Designing a minibinder for chorismate mutase

The target is chorismate mutase, the enzyme that converts chorismate to prephenate on the way to phenylalanine and tyrosine.

Target sequence: MTSAPTPPKAKHCETMADVRREIDRLDRELVRLMAERLRYIEEAARVKQDRGTVRDEARIEDVVAKVLAEAGKVNLAPEVAEPVWRLLIERSIAHEYVKFDANKSAAE

Starting binder, a helical protein of 80 residues: SNEEDRRYRRYVIELARILRRKLDIIEREHGAAAAAQVDLFRQAIERIVDSSASNKDKFANLVALLDQISDFYDEMQAQQ

A model of the two together, with the target as the first chain:
């Protein structure tokens, strides 16, 4: 069993330049993680047999619930987490349709 | 603290809402096969929300319930 993660804290910043530098660093990390997440969305497109299964409404709510559970553990405000992940999910589903269709065309 | 507990109150509200929505979807998709278990999960959500526990404890209890609901959904999907 793992312990709950400690909410992260910001470094002390003296200037707005310091703040922007840290945010820019974090955004690079976030983009990398999002790219990896998107690769697994593409794997889902490859594995799925039926276009109708790409969008799963109950799974969407499951993901959002799990994100909020994690957000609570690390003190990420729910009014930030939920809309961000809902948009990410919608864009991921759109991407998955494109990859699904491309995969079927290549196999045909 | 009171500030910490107020912070958890928002998580409790939002997580309960999302779990209720998820259960509504499961029942719509699976009908009678899911209805009894979905009703039990609904009752569990309301028991947690209405309890005298701290919001931190309510949140932890809802997270545990989420795991159970997720397992149930996976089982229902495997039966299709």

The site is mostly helical. Its middle presents the target's nonpolar V64, A65, L68 and A69. Acidic D56, E57, E61 and D62 lie toward one end, G72, N75 and P78 toward the other, and E82 and R86 alongside. The binder meets it with helices 1 and 3.

All structures and binding effects here are computed, not measured, and may be mistaken. Each trial mutates the template, meaning the best binder so far.

Q: Trial 1 makes I25A in helix 1, where I25 rests against the target's E57 and A58. What does shortening it do?

A: The calculation has no real preference, and the template stays. A25 reaches the same residues, so the extra bulk of isoleucine seems dispensable.

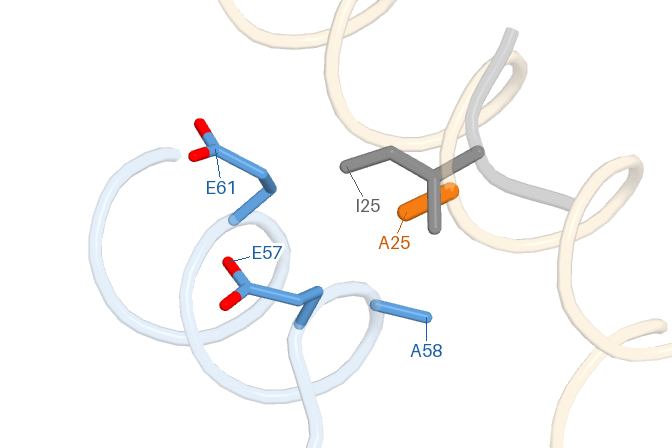
I25A beside the target's E57, A58 and E61, with the old side chain gray, the new one orange and the target's residues blue. These views use one predicted model apiece and draw its polar contacts as dashes; the text goes by what most predictions agree on, which may be fewer bonds.

Q: Trial 2 makes I18W. In helix 1, I18 packs against the target's E61, V64, A65 and L68. How does tryptophan compare?

A: It underperforms by a wide margin in silico and is dropped. The binder has no reliable placement, so new contacts cannot be read. The indole is probably too large for this central spot.

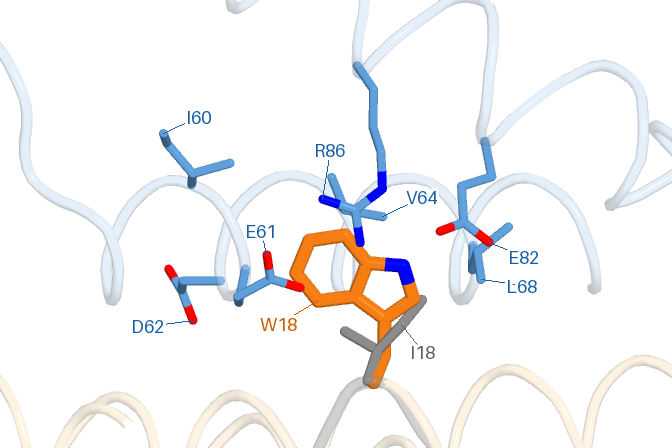
I18W laid onto the earlier design's pose, near the target's E61, V64 and L68.

Q: Trial 3 pairs I18K with I25E, replacing the isoleucines that meet the target's central patch and its E57 and A58. What follows from charging both?

A: The pair is disfavored by the calculation and discarded, its docking uncertain. Lysine may suit the nonpolar patch poorly, and glutamate may repel the target's E57, but the effects cannot be separated.

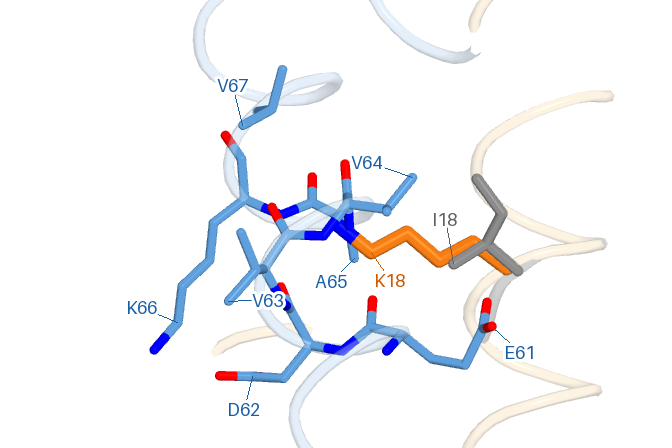
I18K laid onto the earlier design's pose, near the target's E61, V64 and A65.

Q: Trial 4 makes L15F in helix 1, where leucine touches the target's A65. What does a ring do here?

A: This variant is predicted to bind far more weakly and is set aside. No dependable pose emerges. A rigid ring may not fit so close to the target helix.

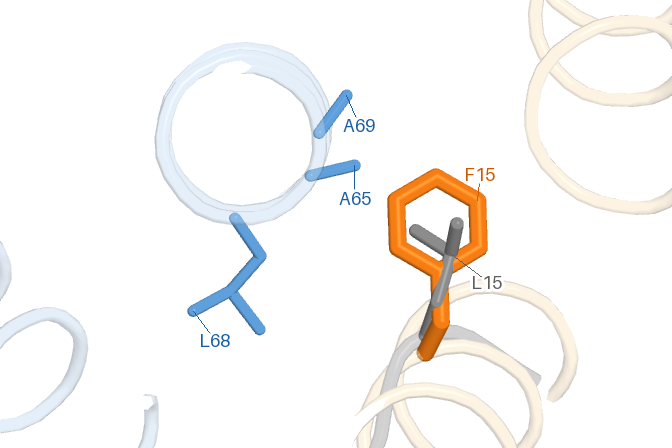
L15F with the target's A65, L68 and A69.

Q: Trial 5 makes R21D. In helix 1, R21 lies against the target's E61 in a salt bridge, and also near its like-charged R86. How does reversing the charge fare?

A: It is inferior by the score, with an unresolved pose, so R21 stays. Pairing with E61 likely matters more than any repulsion from R86.

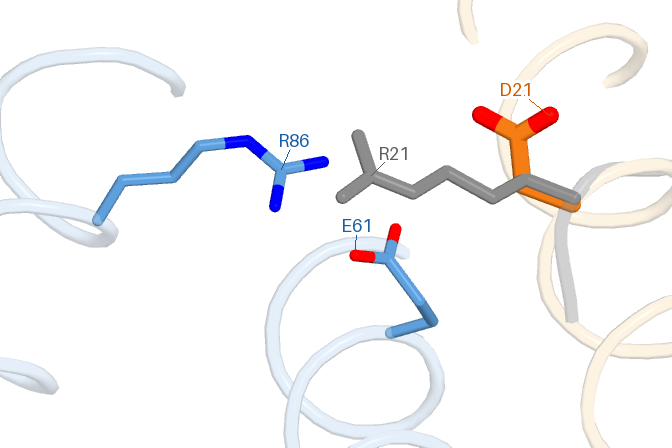
R21D with the target's E61 and R86.

Q: Trial 6 makes L15E, putting an acid in place of the leucine on the target's A65. What happens?

A: The variant underperforms in silico and is not kept. Its placement is unsure, but a carboxylate would plausibly lose water here without gaining a partner.

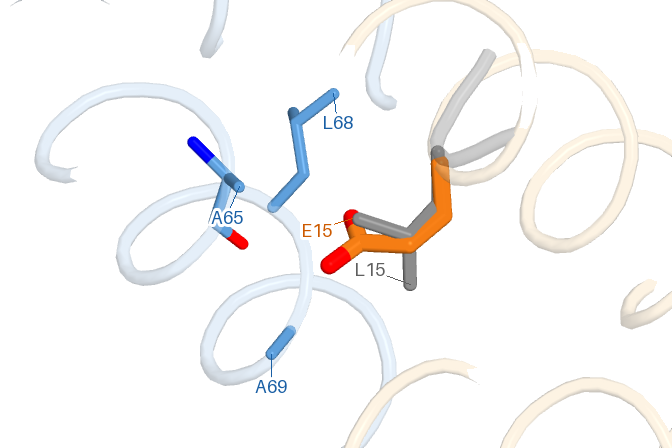
L15E with the target's A65, L68 and A69.

Q: Trial 7 combines I18E with S70D. I18 covers the central patch, and S70 in helix 3 hydrogen-bonds to the target's D62. How do two acids compare?

A: The calculation strongly disfavors them and yields no trustworthy complex, so neither is kept. Burying a charge at 18 or setting aspartate against the target's D62 could each be responsible.

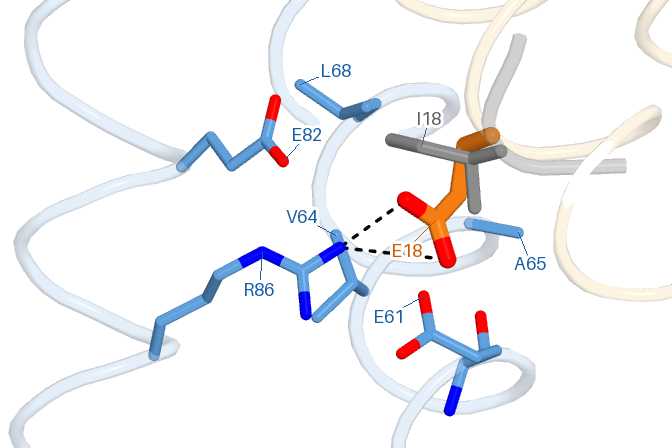
I18E with the target's E61, V64, A65 and L68.

Q: Trial 8 joins R21W and F59P. R21 pairs with the target's E61, while F59 in helix 3 lies on its A69 and G72. What is the result?

A: Predicted binding is much weaker, no firm pose is found, and both are dropped. Tryptophan cannot form the salt bridge and proline tends to disrupt helices, though their shares are unknown.

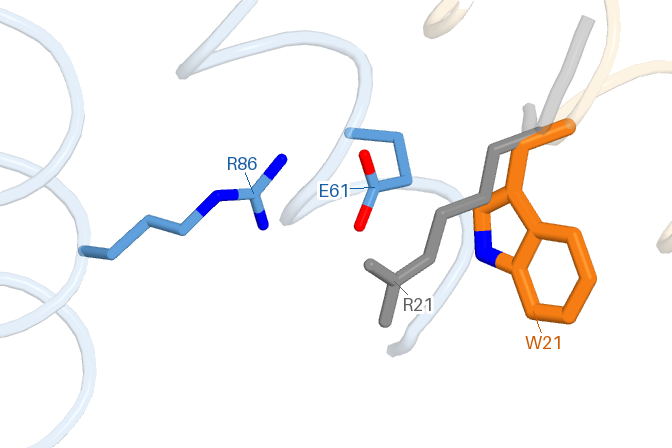
R21W with the target's E61 and R86.

Q: Trial 9 makes V63Y in helix 3, where valine contacts the target's A69. How does the larger residue do?

A: By the score it is inferior, and valine remains. The docking is uncertain, so crowding by the ring is only a likely explanation.

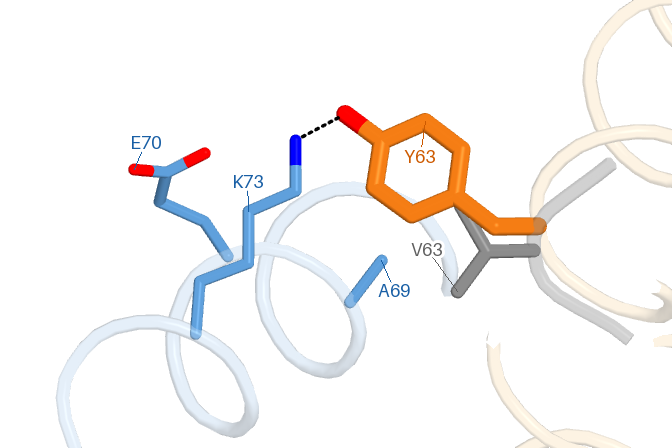
V63Y with the target's A69, E70 and K73.

Q: Trial 10 makes L15I, exchanging the leucine on the target's A65 for its isomer. Does the branching matter?

A: The two perform about equally in silico, and the template is unchanged. I15 packs against the target's L68 instead. Taken with L15F and L15E, this suggests a need for a medium aliphatic side chain.

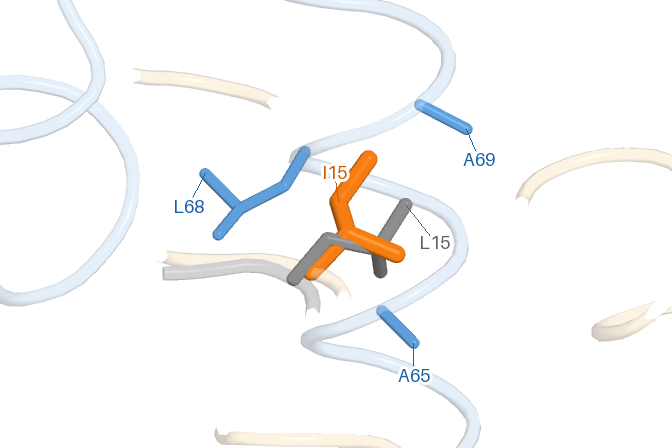
L15I with the target's A65, L68 and A69.

Q: Trial 11 makes F59Y, adding a hydroxyl to the ring on the target's A69 and G72. What changes?

A: Predicted binding is essentially level, so F59 stays. Y59 keeps the packing and hydrogen-bonds to the target's backbone at A69 and K73. Those bonds may merely replace bonds to water.

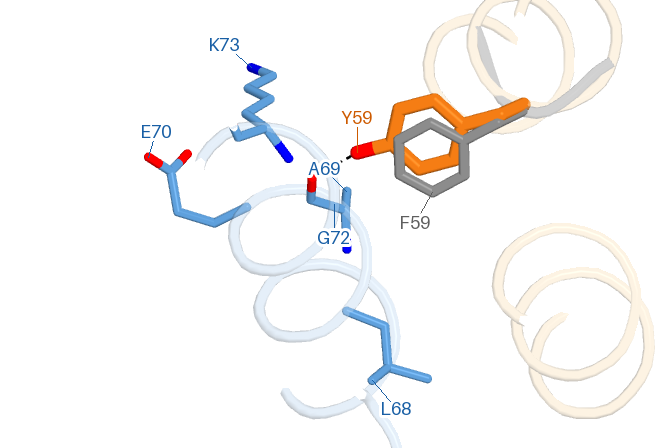
F59Y with the target's A69, G72 and K73.

Q: Trial 12 makes I18Y at the isoleucine covering the target's V64, A65 and L68. How does tyrosine fare?

A: It is far inferior by the score and is discarded, with no convincing pose. As with tryptophan, the ring probably exceeds the available space.

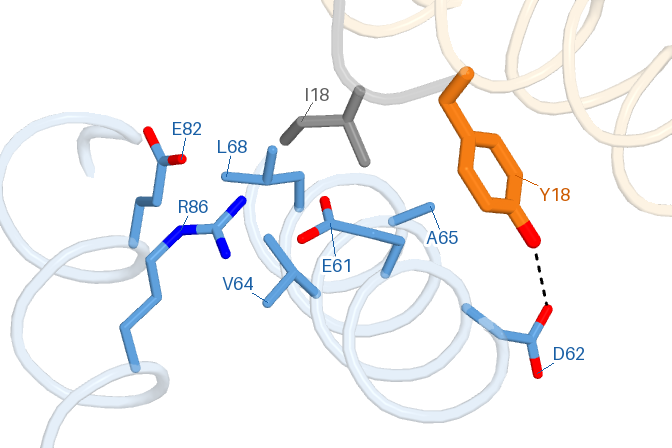
I18Y with the target's E61, V64, A65 and L68.

Q: Trial 13 makes R17H in helix 1. R17 forms a salt bridge with the target's E82 and sits near its R86. What does histidine do?

A: The variant is predicted to bind more weakly, and R17 is retained. The pose is uncertain, but a shorter, mostly neutral side chain would presumably give up the salt bridge.

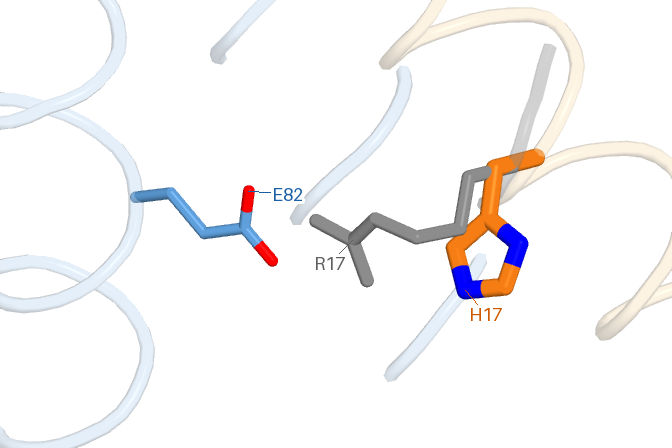
R17H with the target's E82.

Q: Trial 14 combines Y8F with I25A, both in helix 1. Y8 only grazes the target's G72, and I25 meets its E57 and A58. How does the pair compare?

A: It outperforms the template in silico, and both mutations carry forward. F8 and A25 keep the same partners, so the contacts do not explain the gain. Since I25A alone was neutral, Y8F or the combination is the likely source.

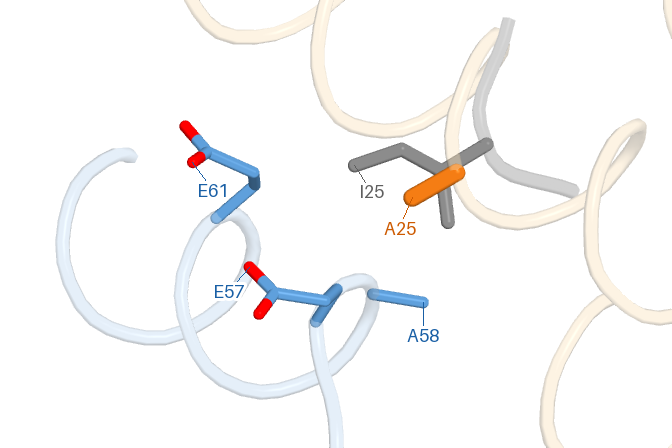
I25A with the target's E57, A58 and E61.

Q: Trial 15 makes L66S in helix 3, where leucine packs against the target's A65 and K66. What does a small polar residue do?

A: The calculation favors it, and it joins the template. S66 only brushes the target's A65. Lost packing does not account for a gain, although removing bulk might let the helices settle more comfortably.

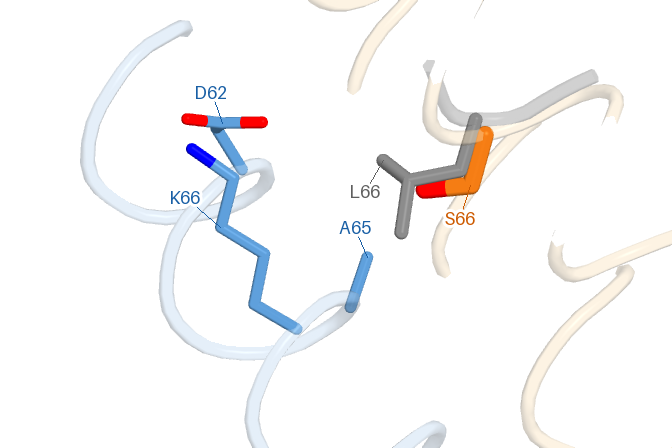
L66S with the target's D62, A65 and K66.

Q: Trial 16 pairs R7N with I18N in helix 1. R7 touches and hydrogen-bonds to the target's N75, and I18 now contacts its V64, A65, L68 and E82. How do the asparagines fare?

A: They underperform badly in silico, leave the pose undetermined and are dropped. Losing nonpolar packing at 18 would fit the earlier trials, but R7N may contribute too.

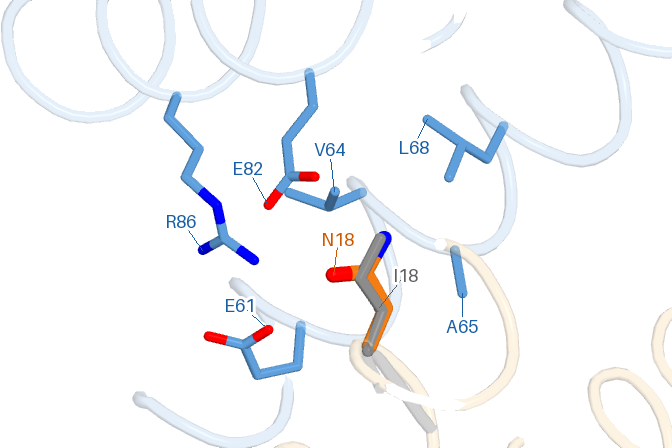
I18N laid onto the earlier design's pose, near the target's V64, A65, L68 and E82.

Q: Trial 17 makes K22Y in helix 1. K22 lies along the target's E61 and D62, with a salt bridge to D62. What comes of trading charge for a ring?

A: The variant is predicted to bind far more tightly and becomes the template. Y22 packs against the target's A58, E61 and D62 and hydrogen-bonds to D62, while the binder's Y73 gains packing on the target's D56. Broader coverage with a polar link preserved probably outweighs the lost salt bridge.

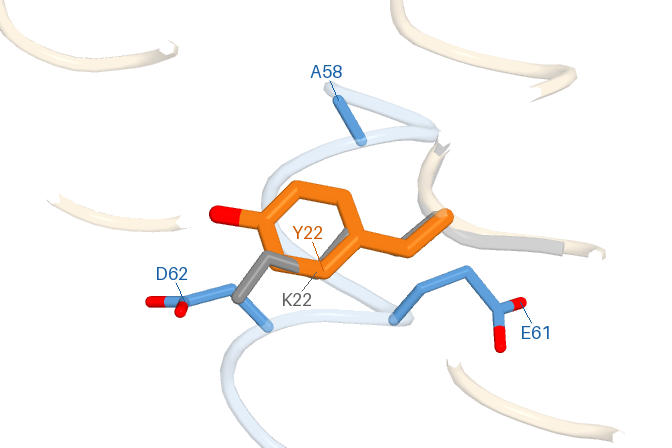
K22Y with the target's A58, E61 and D62.

Q: Trial 18 combines Y22M with Y73D. Y22 covers the target's A58, E61 and D62 and bonds to D62. Y73, in helix 3, covers its D56 and A58 and bonds to D56. What does replacing both tyrosines do?

A: The pair is inferior by the score, so the tyrosines stay. M22 keeps the packing partners without the hydrogen bond, and D73 scarcely reaches the target's A58. The binder's I18 gains contact with the target's E61, and its S70 bonds to the target's K66, apparently without compensating. Either lost tyrosine, or the new acid near the target's D56, could explain the decline.

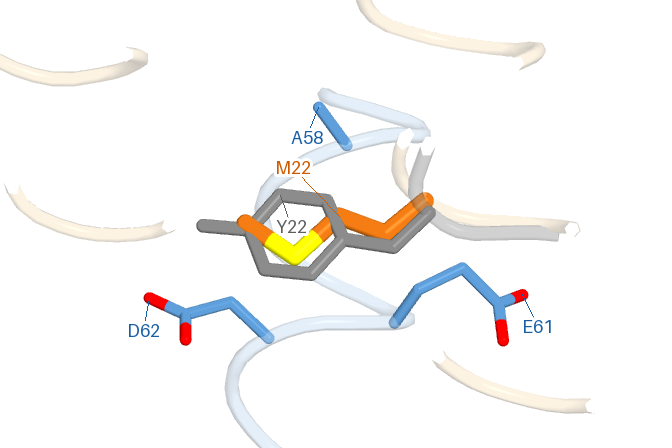
Y22M with the target's A58, E61 and D62.

The best design is the template from trial 17, carrying Y8F, K22Y, I25A and L66S. It is far superior to the start by the score, and its interface is predicted with confidence.

Final binder: SNEEDRRFRRYVIELARILRRYLDAIEREHGAAAAAQVDLFRQAIERIVDSSASNKDKFANLVALSDQISDFYDEMQAQQ

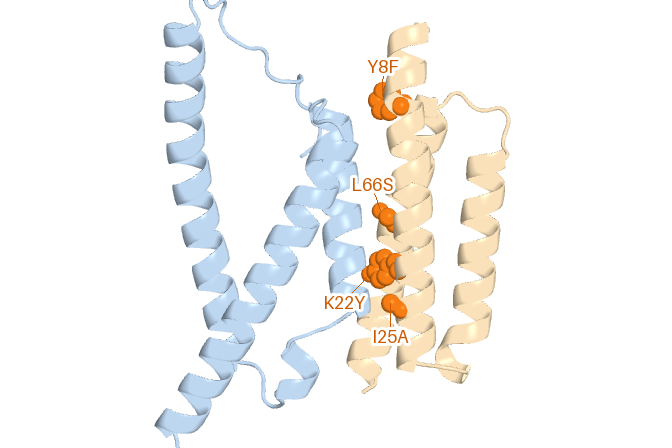
The final complex, with the target pale blue, the binder pale orange and the side chains that differ from the start as orange spheres.

The predictions favor compact aliphatic side chains against the target's V64, A65, L68 and A69: isoleucine at binder position 18, leucine or isoleucine at 15, and valine at 63. They disfavor the rings tried at these positions and an acid at 15. Charged or polar residues at 18 also look unsuitable, though they were only tried alongside other mutations. Small residues suffice at binder position 25 and are favored at 66.

Around this core, the predictions favor keeping the binder's R17 and R21 opposite the target's E82 and E61, and accept phenylalanine or tyrosine at 59. The binder's R7, Y11 and S70 supply modelled hydrogen bonds whose individual worth is untested. At the acidic end, the calculation favors tyrosine at binder position 22, packing while bonding to the target's D62, with Y73 doing likewise at the target's D56. Every variant that adds an acid facing that end is disfavored, so such additions are best avoided.